Designing a minibinder for a Flavobacteriaceae protein

A phenylalanine on one of the target's helices stands out at this site, an aromatic ring among leucines, methionines, threonines and scattered charges. The target is an N-terminal domain-containing protein from Flavobacteriaceae, and the sequence shown may be just one domain of it. Every statement about binding comes from a computed assessment of a predicted structure, with neither structures nor outcomes measured.

Target sequence: METTQENTKKLTREDFYNTVFNAEGREAKRDLLKDFSNTAKMIMEDNPEAGDTINEVIINCMYKSSIHQEFNTFKNWKEKGFKVKKGSKSFFIWSKPRDVTKKAKNEGEDDKEFKMFGIAYLFSNGQVEAIEE

Starting binder: MLKFLEGYSSESRVAIMLANMMMEELLEDNGKKSEEYSKEFDKLLEEFLNSKDLKERRKIFKKMLRLIREFKKEIEKQ

In silico complex, binder last:
Amino acid sequence: METTQENTKKLTREDFYNTVFNAEGREAKRDLLKDFSNTAKMIMEDNPEAGDTINEVIINCMYKSSIHQEFNTFKNWKEKGFKVKKGSKSFFIWSKPRDVTKKAKNEGEDDKEFKMFGIAYLFSNGQVEAIEE
Amino acid sequence: MLKFLEGYSSESRVAIMLANMMMEELLEDNGKKSEEYSKEFDKLLEEFLNSKDLKERRKIFKKMLRLIREFKKEIEKQ
């Protein structure tokens, strides 16, 4: 006998933010960002004006809402005169890529070159408050 | 995450969550004028949930994105 709660569709903005904020640890965040990136690529195919980069599309099409409209690092908010409210969970995007060379193991094989991405942490305007003077 | 999506890849779960979230936000502000768009989205959602593989789900997601774009254009005429 199934409960109605298990069959209730809860695909709201709140559900999305809970998914983002409950991704604990770097591996979970990277896995989620990979999924966001694949979705962003599909968005860009139909809507090239959504953004010039994967990060821009993630922010503009996924993270932005009436409450969360501007996103900055903790440091950049502080430079603007704001501090992050106690208890806030961060959003995250890909950080600047770095080039990595994986050396060939066998004679006659070419080295592999690829990019490695880290994670940058952002807070929205809805998660900050003015610093006291 | 939503339990009714447990059998789906993580990419598929993210895609449908985003599509549904976007449609719900548009419907909230435009209820009566949006009935046709809501009905078409429900058809696409059923197709998504009954799909066989990721390739099919990606195709359906793109249809959902097109529907959402058309709805936004209709709203902007207002």
């Amino acid at each position: 006998m199934e409960t109605t709660q298990e069959n209730t569709k809860k695909l709201t903005r709140e559900d999305f933010y809970n998914t983002v904020f409950n991704a604990e640890g770097r591996e979970a965040k990277r896995d989620l960002l990979k999924d966001f990136s694949n979705t962003a690529k599909m968005i860009m195919e139909d809507n090239p004006e959504a953004g010039d980069t994967i990060n821009e599309v993630i922010i503009n099409c996924m993270y932005k809402s009436s409450i969360h409209q501007e996103f900055n690092t903790f440091k950049n908010w502080k430079e603007k005169g704001f501090k992050v409210k106690k208890g806030s969970k961060s959003f995250f995007i890909w950080s600047k890529p770095r080039d990595v060379t994986k050396k060939a193991k066998n004679e006659g094989e070419d080295d592999k070159e690829f990019k490695m991405f880290g994670i940058a942490y952002l807070f929205s305007n809805g998660q900050v408050e003015a610093i006291e003077e | 995450m939503l339990k009714f999506l447990e059998g789906y890849s993580s990419e598929s779960r993210v895609a449908i969550m985003l599509a549904n979230m976007m449609m719900e936000e548009l419907l909230e502000d435009n209820g009566k004028k949006s009935e046709e768009y809501s009905k078409e989205f429900d058809k696409l959602l059923e197709e998504f949930l009954n799909s066989k593989d990721l390739k099919e789900r990606r195709k359906i997601f793109k249809k959902m994105l097109r529907l959402i774009r058309e709805f936004k254009k209709e709203i902007e005429k207002q």

The binder has 78 residues and meets the target mainly through its first and third helices. Each mutant is made from, and compared with, the best design so far, called the template. All substitutions are in the binder.

1. Q: What does V14E, in the binder's first helix, do? A: Predicted affinity falls sharply. In the template, binder Val14 rests against target Asp35 and Phe36, but the mutant cannot be placed on the target with confidence, so its contacts are unknown. A glutamate here would probably press a negative charge against another acid and an aromatic ring, while shedding water that it needs. The template stays.

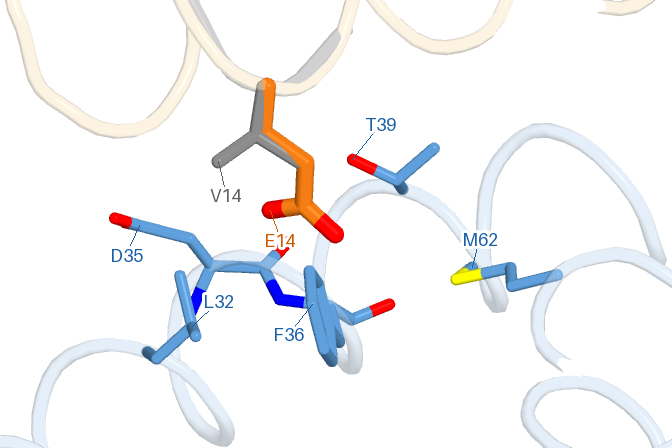
V14E laid onto the earlier design's pose near target Asp35 and Phe36, with the old side chain gray, the new one orange and target residues blue. Throughout, dashed lines are the polar contacts of just the one model drawn; some don't hold up in repeat predictions, and the text doesn't count them.

2. Q: How does L49K, in the second helix, fare? A: The modelled interaction gets stronger. Neither leucine nor lysine holds a steady contact with the target here. Elsewhere, binder Arg69 gains a salt bridge to target Asp46, and binder Phe4 leaves target Leu11. Lysine generally suits solvent better than leucine, but the contacts offer no direct explanation for the gain. This mutant becomes the template.

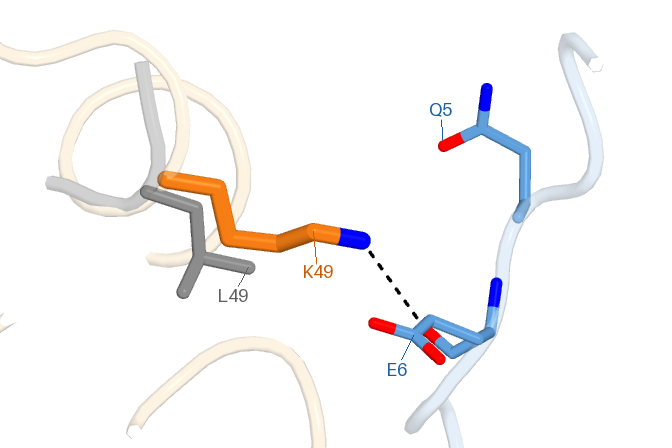
L49K, shown with target Gln5 and Glu6.

3. Q: What follows from M17I, in the first helix? A: Predicted affinity falls. Isoleucine touches target Leu11 and Phe16 just as methionine does, while the distant bridge from binder Arg69 to target Asp46 disappears. The local contacts do not account for the result. Isoleucine branches right beside the backbone, and that stiffer shape may fit this spot less comfortably. Met17 remains in the binder.

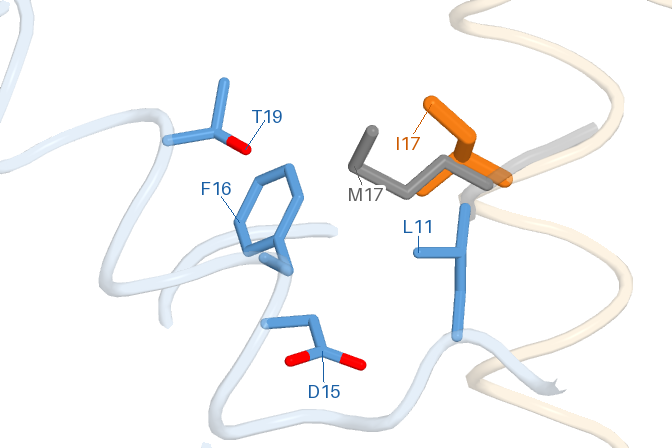
M17I, shown with target Leu11, Asp15, Phe16 and Thr19.

4. Q: And L18V, one position along? A: This substitution raises predicted affinity. Binder Leu18 touches target Met62 in the template, and valine keeps that contact while adding target Thr39. Binder Met21 also reaches target Met62, and binder Asn20 forms a hydrogen bond to the backbone of target Leu11. In exchange, binder Glu25 loses its close packing with target Arg13, and binder Arg66 its salt bridge to target Asp46. A smaller nonpolar side chain may let the helix settle more snugly. L18V is carried forward.

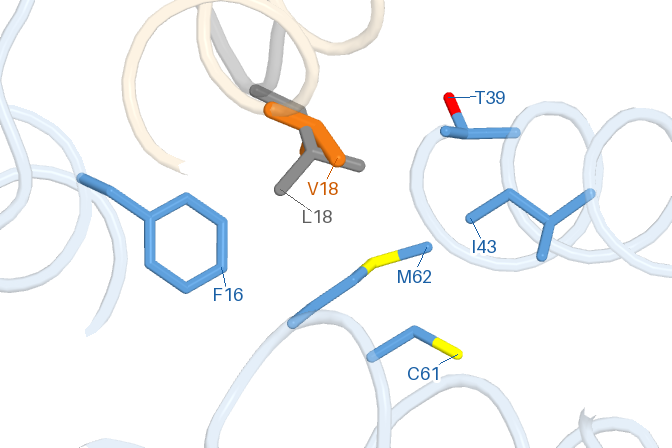
L18V, shown with target Phe16, Thr39 and Met62.

5. Q: What happens with V14P in the first helix and D42E in the second? A: The modelled interaction gets much weaker. Proline keeps valine's contact with target Asp35 but loses target Phe36, while the new glutamate only grazes target Lys10. Binder Ser10 loses its hydrogen bond to target Asp35, binder Glu11 leaves target Asn38, and binder Met21 leaves target Met62. New contacts with target Thr19 and Glu45 do not appear to compensate. Proline lacks the backbone hydrogen that a helix normally uses, making it the likelier cause, although the substitutions are not separated. Neither is kept.

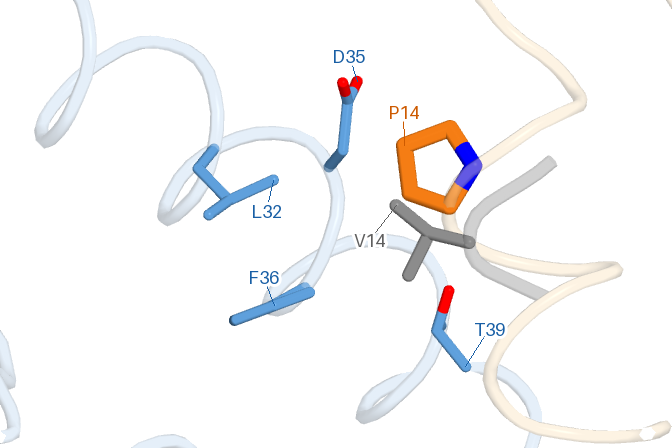
V14P, shown with target Leu32, Asp35, Phe36 and Thr39.

6. Q: What is the effect of M21A, in the first helix? A: Predicted affinity drops. Binder Met21 spans target Arg13, Phe16 and Met62, whereas alanine reaches only Arg13. Binder Met17 picks up target Thr19 and binder Glu25 picks up target Ser65, but binder Phe61 loses target Ile43. Methionine's long, flexible side chain probably fills a nonpolar space that a methyl group leaves empty. The template is unchanged.

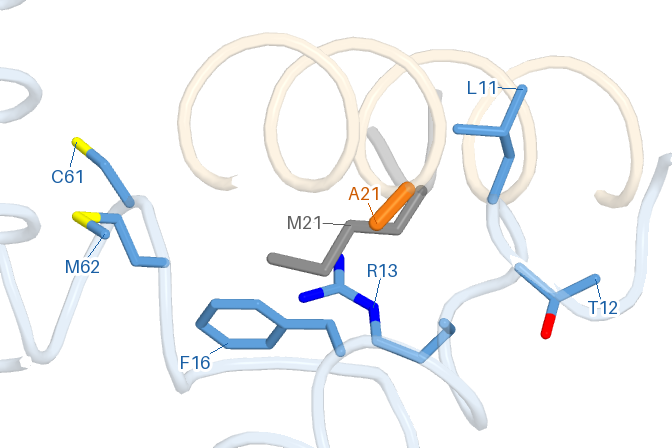
M21A, shown with target Arg13, Phe16 and Met62.

7. Q: How do N20S and D29E in the first helix work with K62R in the third? A: Together they strengthen the modelled interaction. Serine stays against target Leu11 but gives up asparagine's hydrogen bond to its backbone. Binder position 29 has no steady partner before or after. Arginine, like lysine, lies along target Met42 and forms a salt bridge with target Glu45. Meanwhile, binder Met17 gains target Thr19 and binder Phe61 loses target Ile43. These shifts do not clearly explain the gain, and no single substitution can be credited. All three enter the template.

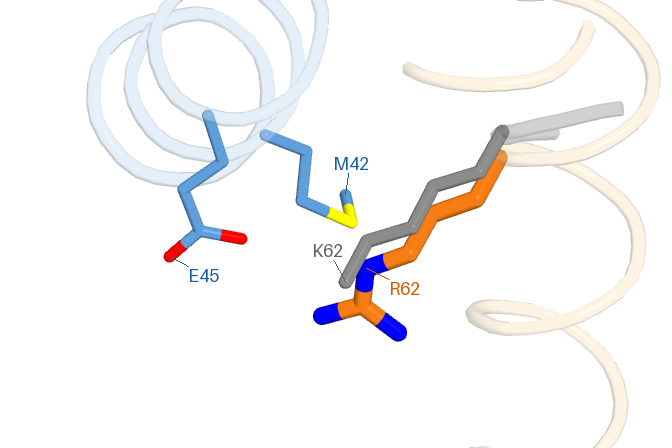
K62R, shown with target Met42 and Glu45.

8. Q: What does M21A do in this updated template? A: Here predicted affinity falls steeply. Binder Met21 now touches target Thr12 as well as Arg13, Phe16 and Met62, and alanine again retains only Arg13. The mutant adds backbone hydrogen bonds, from binder Phe4 to target Asn7 and from binder Arg69 to target Asp46. Such bonds at the margins seem a poor trade for nonpolar bulk near the middle. The methionine stays.

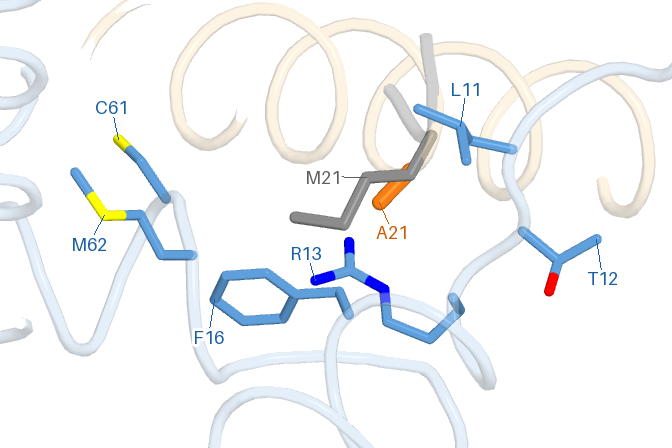
M21A, shown with target Thr12, Arg13, Phe16 and Met62.

9. Q: Where does R62L, in the third helix, lead? A: The modelled interaction is about as strong as before. Leucine touches target Met42 and Glu45 but cannot make arginine's salt bridge. Elsewhere, binder Glu25 moves against target Arg13 and binder Leu2 leaves target Leu11. Covering target Met42 may matter more here than charge, since an exposed salt bridge competes with water. The template keeps its arginine.

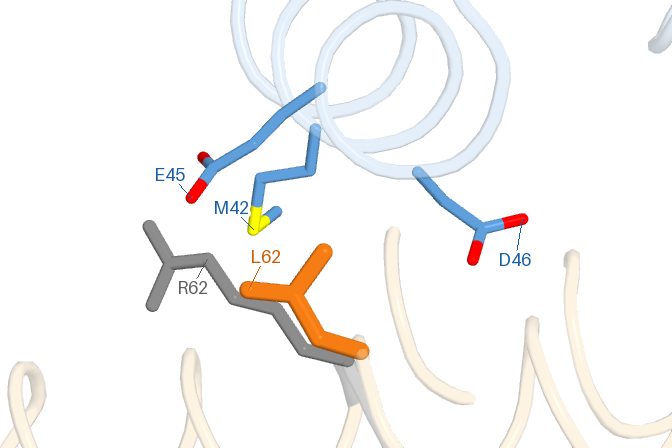
R62L, shown with target Met42, Glu45 and Asp46.

10. Q: What about K3R, in the binder's opening loop? A: Predicted affinity holds steady. Neither side chain has a lasting contact with the target, and both are positively charged, so the interface probably sees little difference. The substitution is not adopted.

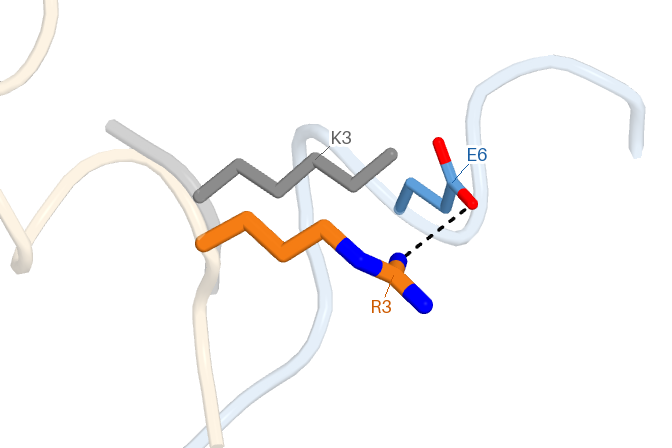
K3R, shown with target Glu6.

11. Q: What comes of E11Y in the first helix with F61Y in the third? A: The pair weakens the modelled interaction. Binder Tyr11 touches target Asn38 as the glutamate does, and binder Tyr61 keeps the phenylalanine's contacts with target Thr39 and Met42. Binder Arg58 gains a salt bridge to target Glu45, but binder Leu65 and Arg69 lose their contact and salt bridge, respectively, with target Asp46. The added bulk or hydroxyl groups may nudge the third helix, though either tyrosine could be responsible. Both are discarded.

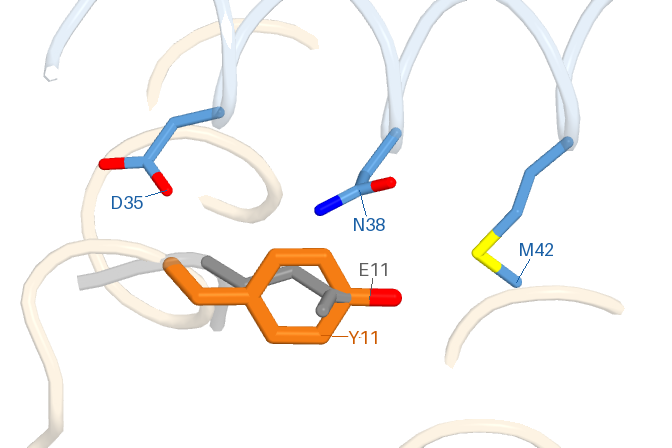
E11Y, shown with target Asp35, Asn38 and Met42.

12. Q: How does E24I, in the first helix, compare? A: There is little change in predicted affinity. Binder Glu24 lies against target Lys10 and forms a salt bridge with it, while isoleucine touches target Lys10 and Thr12 without a charge. Binder Ser20 gains a hydrogen bond to the backbone of target Leu11, and binder Met17 loses contact with that leucine. The gains and losses plausibly cancel. The template stands.

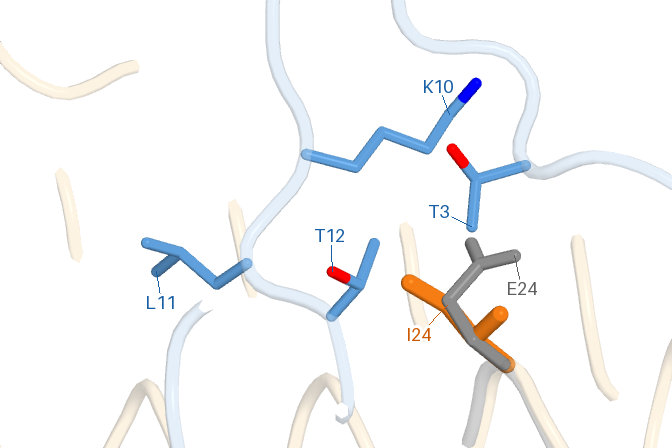
E24I, shown with target Lys10, Leu11 and Thr12.

13. Q: What do I16T in the first helix and L65I and R66L in the third do together? A: They leave the modelled interaction essentially unchanged. Threonine, like isoleucine, only brushes target Leu11. Binder Leu65 touches target Met42, Ile43 and Asp46, of which isoleucine keeps just Ile43, and R66L removes a faint contact with Asp46. Binder Arg69 trades its salt bridge for hydrogen bonds to target Asn47 and the Asp46 backbone. Binder Phe61 gains target Ile43 as binder Arg62 loses target Met42. This edge seems able to rearrange at little net cost. None of the three is retained.

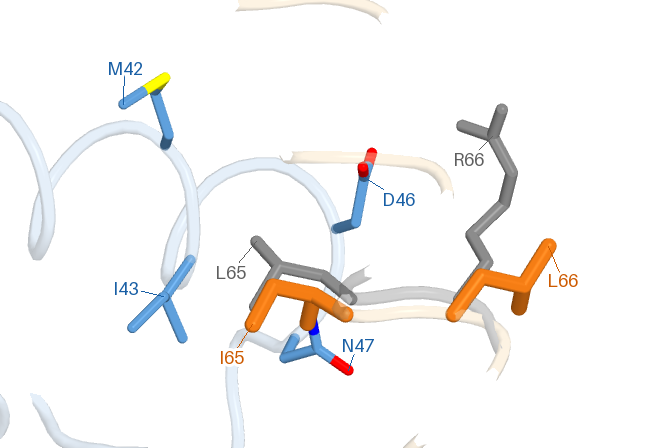
L65I and R66L, shown with target Met42, Ile43, Asp46 and Asn47.

14. Q: What is the result of A15L with M17L, both in the first helix? A: Predicted affinity rises. Binder Ala15 scarcely reaches target Thr39, while leucine sits against it. Binder Leu17 keeps methionine's contacts with target Leu11, Phe16 and Thr19 and adds target Asp15. Binder Ile16 also closes onto target Leu11, although binder Glu11 comes near the like charge of target Asp35. Leucine favors helices and branches farther from the backbone than the isoleucine of mutant 3, so fuller packing is a reasonable explanation. The credit belongs to the pair, and both join the template.

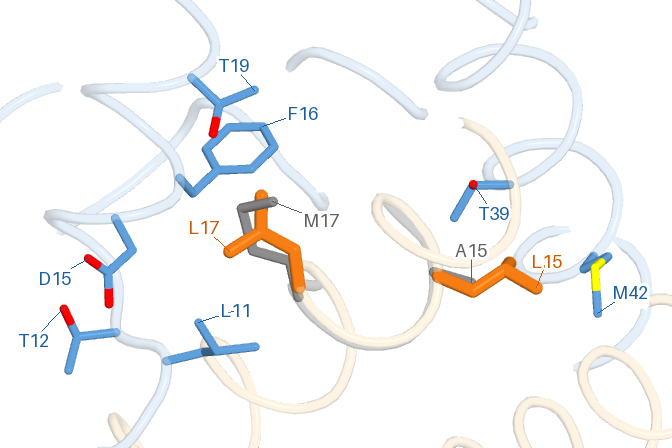
M17L and A15L, shown with target Leu11, Asp15, Phe16, Thr19 and Thr39.

15. Q: What does K59R, in the third helix, do? A: The modelled interaction stays level. Neither residue makes steady contact with the target, and the charge is conserved, which probably leaves the interface undisturbed. The binder keeps Lys59.

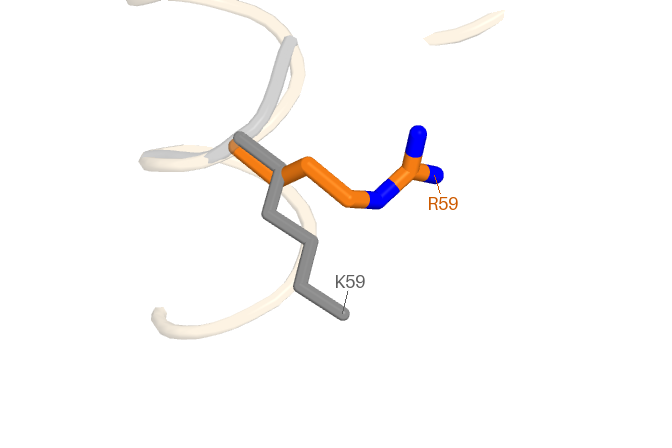
K59R, with no target residue close enough to be drawn.

16. Q: How does S38E, in the second helix, turn out? A: Predicted affinity is about the same. Serine has no steady target contact, whereas glutamate forms a salt bridge with target Lys10. As in mutant 12, a bridge to this lysine seems to be worth little overall. The template is unchanged.

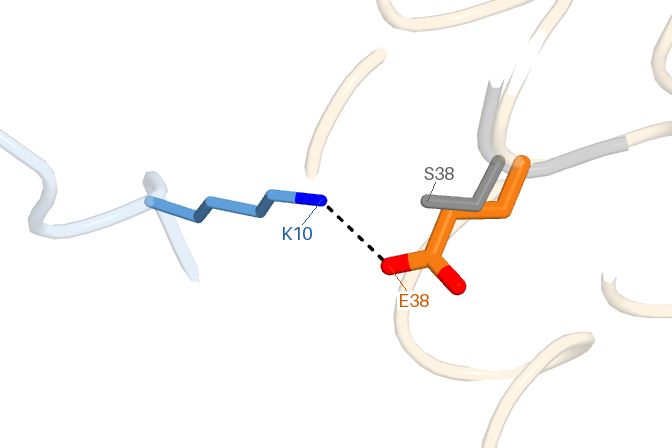
S38E, shown with target Lys10.

The best design is mutant 14, which carries A15L, M17L, L18V, N20S, D29E, L49K and K62R. Its modelled interaction is far stronger than that of the starting binder, and its interface is predicted with confidence.

Final binder: MLKFLEGYSSESRVLILVASMMMEELLEENGKKSEEYSKEFDKLLEEFKNSKDLKERRKIFRKMLRLIREFKKEIEKQ

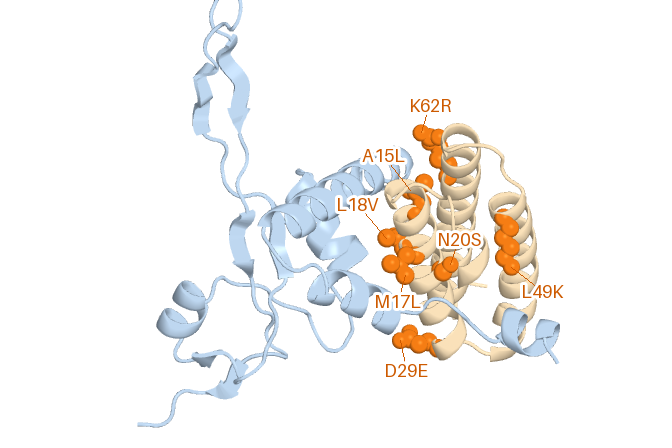
The whole final complex, with the target pale blue, the binder pale orange and the side chains that differ from the start as orange spheres.

What does this target want from a binder? The predictions favor an intact first helix with a nonpolar face of well-matched sizes. Binder Val14 meets target Asp35 and Phe36, a compact Val18 meets target Phe16, Thr39 and Met62, and a long Met21 stretches from target Thr12 and Arg13 to Phe16 and Met62. Leucines at binder positions 15 and 17, favored as a pair, extend this face to cover target Thr39 on one side and Leu11, Asp15, Phe16 and Thr19 on the other.

On the binder's third helix, the favored design covers target Thr39, Met42 and Ile43 with Phe61 and Leu65, and pairs Arg62 and Arg69 with target Glu45 and Asp46. Charge at the rim appears negotiable, since removing a salt bridge at binder position 24 or 62, or adding one at 38, barely moves predicted affinity. Away from the interface, the predictions prefer lysine to leucine at binder position 49. They argue against glutamate at binder position 14 and probably proline there too, against isoleucine at 17, against shortening Met21 to alanine, and against tyrosines at 11 and 61 together.